Mutating a minibinder against an Adlercreutzia flavodoxin domain

The target was a flavodoxin domain-containing protein from an unclassified Adlercreutzia, and the sequence may represent just one of its domains.

Target sequence: MGTIVIYSSNTGFTEQYALELSERLSCPCVSLKKLGKAELGAYDRIIFGGWVMGNAIMGLDKLRDIATPDAVFAVGCTPPFEEVVASIREQNKLADTPLFYLEGGLRLDKLGLPQRMILKAVKKSTAKKSDRDRQGDFMVEMLGTSFDHSDKAQLEPLAEYAGTWN

Starting binder, 87 residues: SDEEAEIVRAKLVKLFQEAGESDDEAAKVIETAVRVYVAYRNGDEGATFDFDFGDDDDDDDDEEEFLIAFADFLVREDGDYDNFFFD

This is the structural model for those sequences.
Amino acid sequence: MGTIVIYSSNTGFTEQYALELSERLSCPCVSLKKLGKAELGAYDRIIFGGWVMGNAIMGLDKLRDIATPDAVFAVGCTPPFEEVVASIREQNKLADTPLFYLEGGLRLDKLGLPQRMILKAVKKSTAKKSDRDRQGDFMVEMLGTSFDHSDKAQLEPLAEYAGTWN
Amino acid sequence: SDEEAEIVRAKLVKLFQEAGESDDEAAKVIETAVRVYVAYRNGDEGATFDFDFGDDDDDDDDEEEFLIAFADFLVREDGDYDNFFFD
Repeated sequence: MGTIVIYSSNTGFTEQYALELSERLSCPCVSLKKLGKAELGAYDRIIFGGWVMGNAIMGLDKLRDIATPDAVFAVGCTPPFEEVVASIREQNKLADTPLFYLEGGLRLDKLGLPQRMILKAVKKSTAKKSDRDRQGDFMVEMLGTSFDHSDKAQLEPLAEYAGTWN
Repeated sequence: SDEEAEIVRAKLVKLFQEAGESDDEAAKVIETAVRVYVAYRNGDEGATFDFDFGDDDDDDDDEEEFLIAFADFLVREDGDYDNFFFD
């Protein structure tokens, strides 16, 4: 029995991390969208990675309909502010399941027009608030630019944790 | 439900109004998001949606997934966009 990495990605950062992790662990990697035909019974460990919207890890609820992940990674565009990571853990009801926050980025040219319009509106609305915290300040500065803050080194704690399963 | 759809609509209208983006394109985005969300909540897996916002006809499933996710976020969150992130 082995490990499988399952992911849900928006503009590719989560996919990139999932593929790198699966290479390090020498295990299969599959997109959640394609998993509906895959048989999970062959694996005794599941790592799920999803992109973040608000505090939700996208795809996690859908995976939970058919399996319980043994570790979760969340890919978001902000630095790993401790209050942000704590909110993600609470919102997704992770309990004893380890959460690993990985910093990704934003690829505006890969977003369709509805996404870009909503993102632009969120940036402008947030910019008008006078009581922003550091997450809001980051959003005002960065939501309108393409950037890549990903770093494969961020996978080390997760890869080390998964290494303890043997 | 009709209540959740109206919550989504009202919050999107407010968002675009606060952003100063209350034009015809914003209205089209709002209506599309509401229709996609209603189909999703009703379990209509076979529904198809025209995302004609330009020449981009690739990845319509990704647009649908985003709009569903954002609408669900709006229903659950009390308008706290400060915690909003993207991949």

The target's site combined a largely hydrophobic helix, carrying Pro114, Met117, Ile118 and Ala121, with the strands and loops around Asn10, Trp51, Met53 and Cys77. All structures and binding changes here were predicted by computer, and none was measured. Mutated residues below belong to the binder, and the partners they touched belong to the target.

1. The first round put tyrosine in place of Phe86 and serine in place of Asp87, both in the binder's tail. Phe86 had rested against Leu106 and Leu119, while Asp87 hydrogen-bonded to Ser9, Asn10 and Thr14. Computed binding held level, so the starting design stayed. Tyr86 reached Trp51 and hydrogen-bonded to Gln115, while Ser87 shifted to Gly76 and Gly105, apparently an even trade.

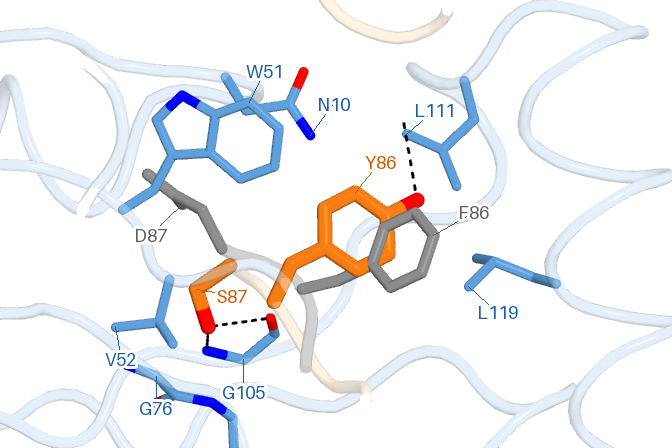
Tyrosine in place of Phe86 and serine in place of Asp87 near target Trp51, Gly76 and Gly105, with old side chains gray, new ones orange and target residues blue. The close-ups each come from a single predicted structure, whose polar contacts are dashed; the description keeps to bonds found in a majority of the models.

2. Alanine went in place of Glu63, a third-helix residue that had hydrogen-bonded to Gly112 and Gln115 and leaned on Pro114. Computed binding went up, making this the best design so far. Ala63 only grazed Gln115, but binder Phe86 gained a backbone hydrogen bond with target Val52. Perhaps the glutamate's bonds had not repaid the cost of partly burying its charge.

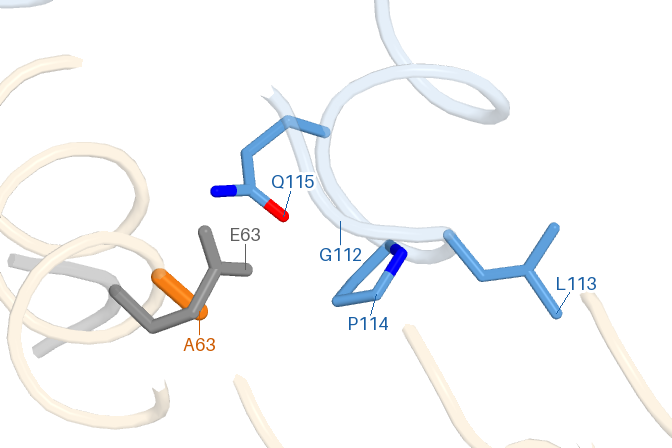
Alanine in place of Glu63, beside target Gly112, Pro114 and Gln115.

3. Tyrosine was tried in place of Phe16, which lay in the first helix against Met117, Ile118 and Ala121. The modelled interface deteriorated sharply, and phenylalanine stayed. Of those partners, Tyr16 kept only Ala121. The added hydroxyl probably found neither room nor a polar partner on this greasy patch.

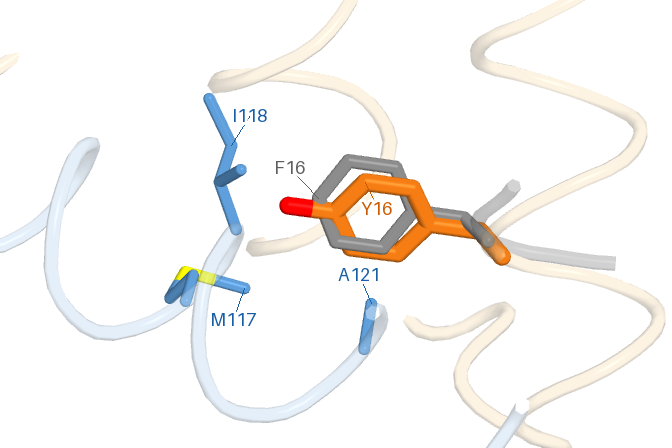
Tyrosine in place of Phe16, with target Met117, Ile118 and Ala121.

4. This round put alanine in place of Phe84, a tail residue then only brushing Gly54 and Met139. The variant scored level with the best design so far and was set aside. Ala84 made no consistent contact, suggesting that the ring had contributed little in this pose.

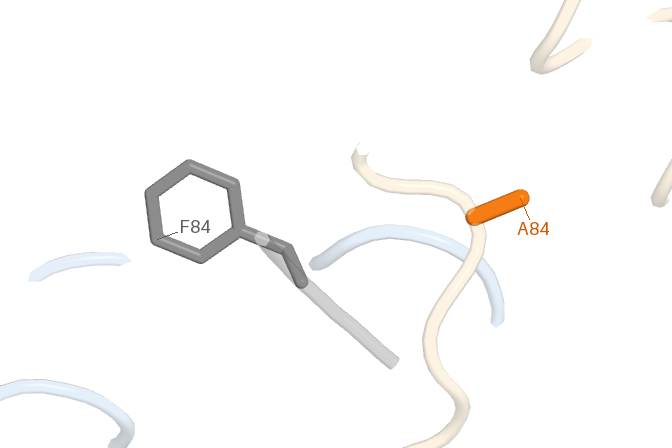
Alanine in place of Phe84, with the old binder overlaid on the new pose and no target residue near enough to draw.

5. Threonine went in place of Arg76, in the third helix, and tyrosine in place of Phe85, in the tail. Arg76 had skimmed Met53, Ala56 and Gln91, and Phe85 had touched Leu119. Predicted binding was essentially unchanged, and neither mutation was kept. Thr76 stayed peripheral, while Tyr85 met Val52 and Thr78 and hydrogen-bonded to Gly54 and Gln135. Binder Asp87 lost its hold on target Asn10, possibly cancelling any gain.

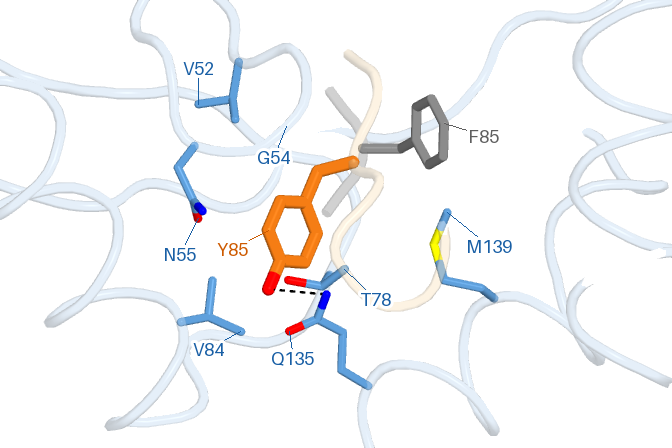
Tyrosine in place of Phe85, among target Val52, Gly54, Thr78 and Gln135.

6. Arginine in place of Ala19 came with glutamine in place of Glu25. On the first helix, Ala19 had sat against Ala121 and Lys124, and on the second, Glu25 had touched Met117. The pair was predicted to weaken binding greatly and was dropped. Gln25 still touched Met117. Arg19 hydrogen-bonded to Ala121 and Ser125 but brought its positive charge near Lys128, and binder Phe16 lost target Ile118. Repulsion and crowding were plausible causes, though neither mutation was tested alone.

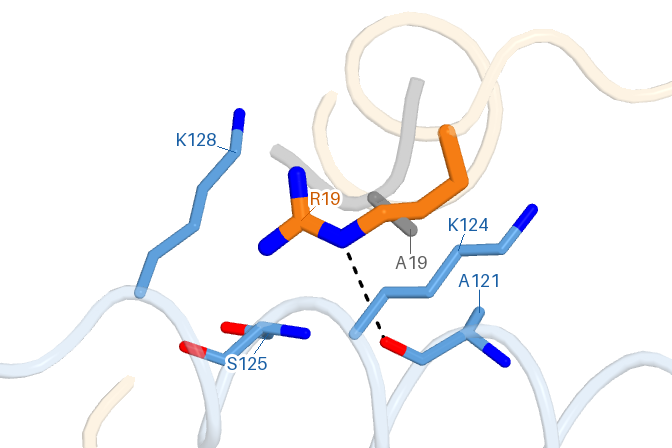
Arginine in place of Ala19, near target Ala121, Lys124, Ser125 and Lys128.

7. Serine was put in place of both Asp82 and Asp87 in the tail. Asp82 had hardly reached Gln135 and Met139, whereas Asp87 had hydrogen-bonded along the stretch from Ser9 to Thr14. Computed binding stayed about the same, and the pair was not adopted. The backbone of Ser82 bonded to Gln135, and Ser87 bonded to the backbones of Cys77 and Gly105. The tail's tip seemed to have an alternative resting place.

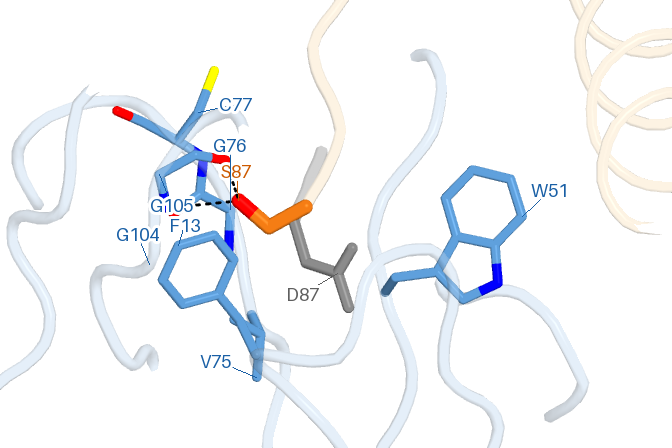
Serine in place of Asp87, near target Val75, Gly76, Cys77 and Gly105.

8. Serine in place of Asp55 accompanied tyrosine in place of Phe86. Asp55, in a loop, had grazed Leu113 and Arg116, while Phe86 had touched Val52 and Leu119 and paired its backbone with Val52 and Cys77. The variant matched the best design so far in silico without replacing it. Ser55 made no lasting contact, and Tyr86 spread across Asn10, Trp51, Leu106 and Leu111. Hydrogen bonds lost by neighbouring Asp87 may have offset this.

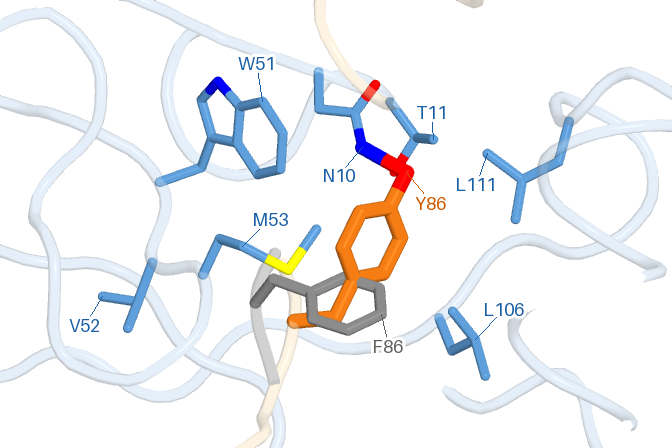
Tyrosine in place of Phe86, with target Asn10, Trp51, Leu106 and Leu111.

9. Phenylalanine went in place of Tyr81, a loop residue resting on Val122, and leucine in place of Phe86, which touched Val52 and Leu119. The modelled interface neither improved nor deteriorated, so both were left behind. Phe81 kept Val122, and Leu86 nestled among Trp51, Met53, Leu106 and Leu119. This pocket appeared to accept aliphatic as well as aromatic side chains.

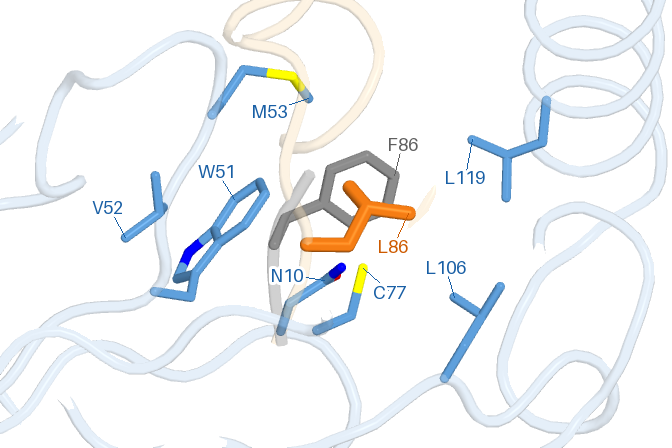
Leucine in place of Phe86, among target Trp51, Met53, Leu106 and Leu119.

10. Leucine in place of Phe86 returned, now with tryptophan in place of Val29. That second-helix valine had fitted against Pro114, Met117 and Ile118. Computed binding went down steeply, and the pair was discarded. Trp29 kept those partners, but binder Phe16 lost Ile118 and binder Glu25 lost Met117. Leu86 again found Trp51, Leu106 and Leu119. Since leucine had been tolerated in round 9, the bulky tryptophan was the likelier cause, perhaps prying the helices apart.

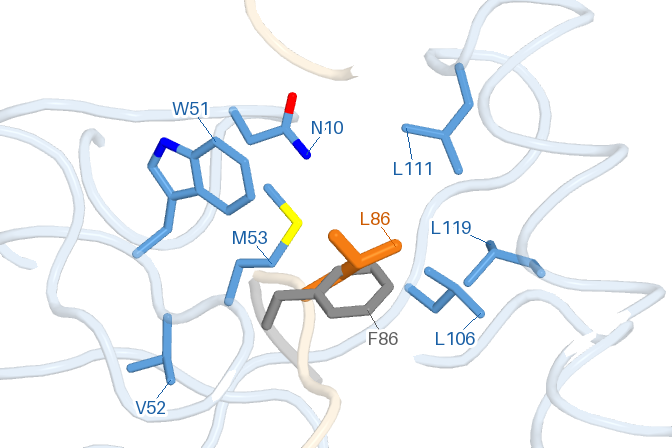
Leucine in place of Phe86, beside target Trp51, Val52, Leu106 and Leu119.

11. This round combined serine in place of Asp82, which lightly touched Gln135 and Met139, with asparagine in place of Asp87, which bonded to Ser9, Asn10, Thr11 and Thr14. Predicted binding did not shift appreciably, and neither was retained. Ser82 remained marginal, and Asn87 lay against Val75 and Gly76 without those bonds, suggesting again that they were dispensable.

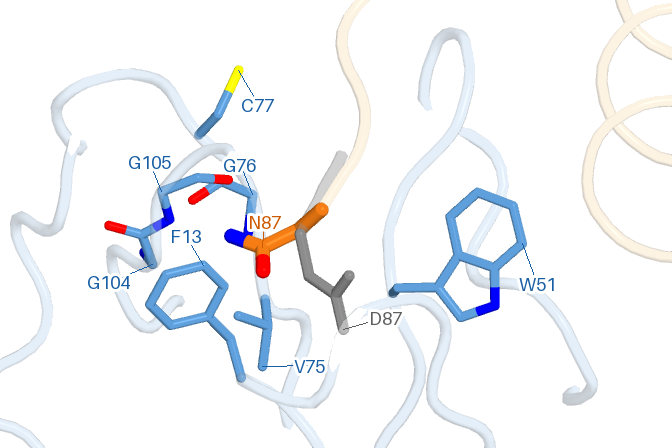
Asparagine in place of Asp87, near target Trp51, Val75 and Gly76.

12. Asparagine went in place of Phe85, which touched Leu119, and tyrosine in place of Phe86, which touched Val52 and Leu119. The modelled interface improved, and both mutations joined Ala63 in the best design so far. Asn85 hydrogen-bonded to Thr78, Tyr101 and the backbones of Gly54 and Cys77. Tyr86 hydrogen-bonded to Asn10 while lying among Trp51, Met53, Leu106 and Leu119. A compact amide plausibly suited those polar groups, but Tyr86 had brought no gain in earlier pairings and Asn85 was never tested alone, so the benefit may have needed both.

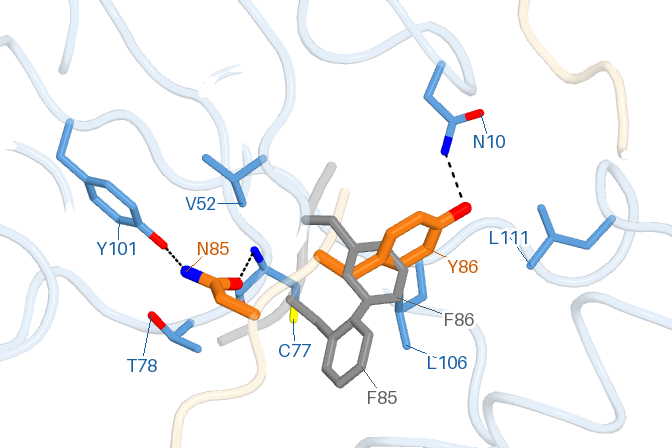
Asparagine in place of Phe85 and tyrosine in place of Phe86, with target Asn10, Cys77, Thr78 and Tyr101.

13. Glutamate was placed at two binder positions, in place of Asp61 and Asp87. Asp61, in the third helix, had no stable partner, and Asp87 now lay by Phe13, Val75 and Gly76, bonding to Val52 and Gly105. The variant scored on a par with the best design so far and was not kept. Glu61 stayed free, while the longer Glu87 hydrogen-bonded to Asn10, Phe13 and Thr14, seemingly another equivalent arrangement.

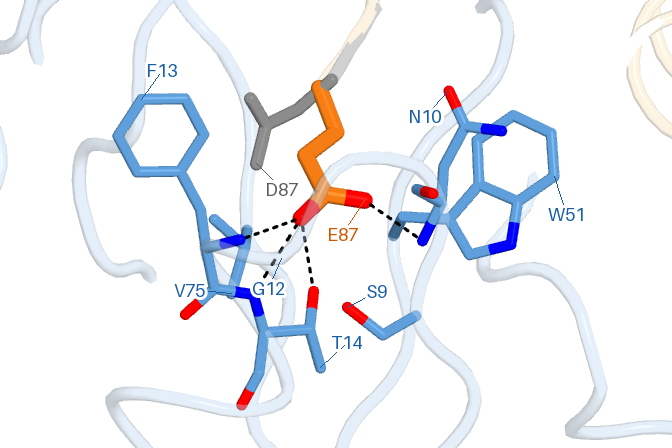
Glutamate in place of Asp87, near target Asn10, Phe13 and Thr14.

14. Isoleucine went in place of Glu65, and histidine in place of Tyr86. Glu65, on the third helix, had formed a salt bridge with Lys33 and touched Trp51, while Tyr86 had occupied its hydrophobic pocket. The variant underperformed in silico and was rejected. Ile65 lost the bridge and only skimmed Trp51, and His86 kept the Asn10 bond but lost Met53 and Leu119. Either loss could have explained the decline.

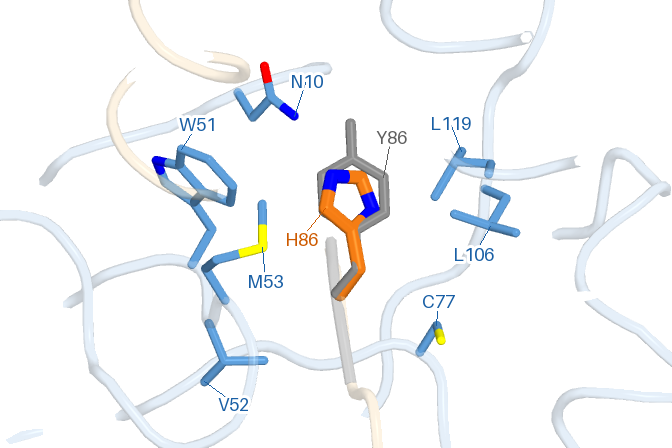
Histidine in place of Tyr86, with target Asn10, Trp51, Met53 and Leu119.

15. Alanine in place of Asp58, a loop residue without a regular partner, was paired with serine in place of Asp87, which sat by Phe13, Val75 and Gly76. Together they were predicted to strengthen binding, and both entered the best design so far. Ala58 brushed Lys110, Leu111 and Gly112, while Ser87 fitted against Val75, Gly76 and Cys77 and kept the Gly105 bond. Shedding charge may have eased close approach, but Ser87 had given no gain in earlier combinations, and the contacts did not settle which mutation mattered.

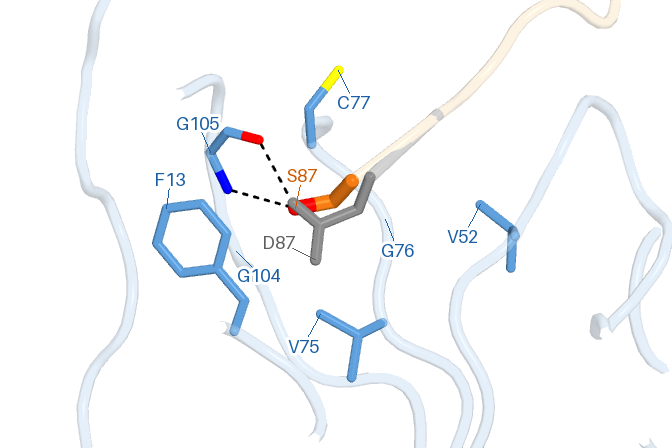
Serine in place of Asp87, against target Val75, Gly76, Cys77 and Gly105.

16. Aspartate went in place of Glu18, whose backbone in the first helix bonded to Lys128, and serine in place of Asp82, now salt-bridged to Lys129. Computed binding was about the same, and neither was adopted. Asp18 preserved the backbone bond, while Ser82 gave up the bridge and grazed Gln135. That bridge was probably worth little.

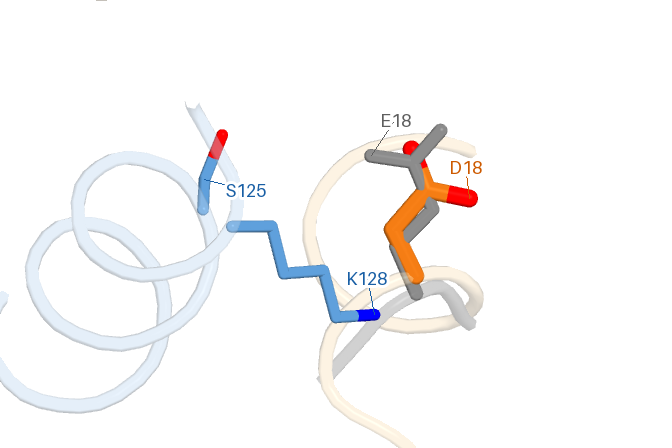
Aspartate in place of Glu18, near target Ser125 and Lys128.

The best design overall came from round 15 and carried Ala58, Ala63, Asn85, Tyr86 and Ser87. It scored far above the starting design in silico, with a confidently predicted interface.

Final binder: SDEEAEIVRAKLVKLFQEAGESDDEAAKVIETAVRVYVAYRNGDEGATFDFDFGDDDADDDDAEEFLIAFADFLVREDGDYDNFNYS

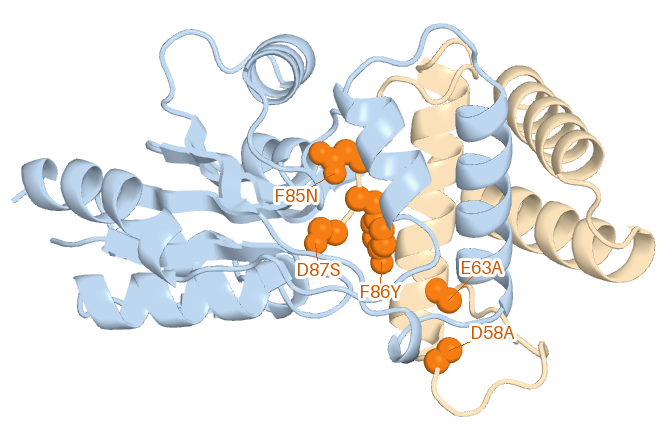
The final complex, with the target pale blue, the binder pale orange and side chains that differ from the start as orange spheres.

The predictions favored a snug hydrophobic face against the target's Pro114-to-Val122 stretch and Met53, supplied by binder Leu15, Phe16, Ala19, Val29, Phe53, Phe66 and Phe70. Within the binder, they preferred phenylalanine at 16, small side chains at 19 and 29, and alanine over glutamate at 63. In the tail they favored polar Asn85, facing target Cys77 and Tyr101, together with Tyr86, whose ring covered target Trp51, Leu106 and Leu119 while it hydrogen-bonded to Asn10. Binder positions 82 and 87 were permissive, with Ser87 favored alongside Ala58.

The clearest thing to avoid was a hydroxyl on binder Phe16. Paired mutations also cautioned against bulk at binder position 29, a large positive residue at 19 near the target's lysines, and giving up binder Glu65's bridge to target Lys33 along with the hydrophobic contacts at 86.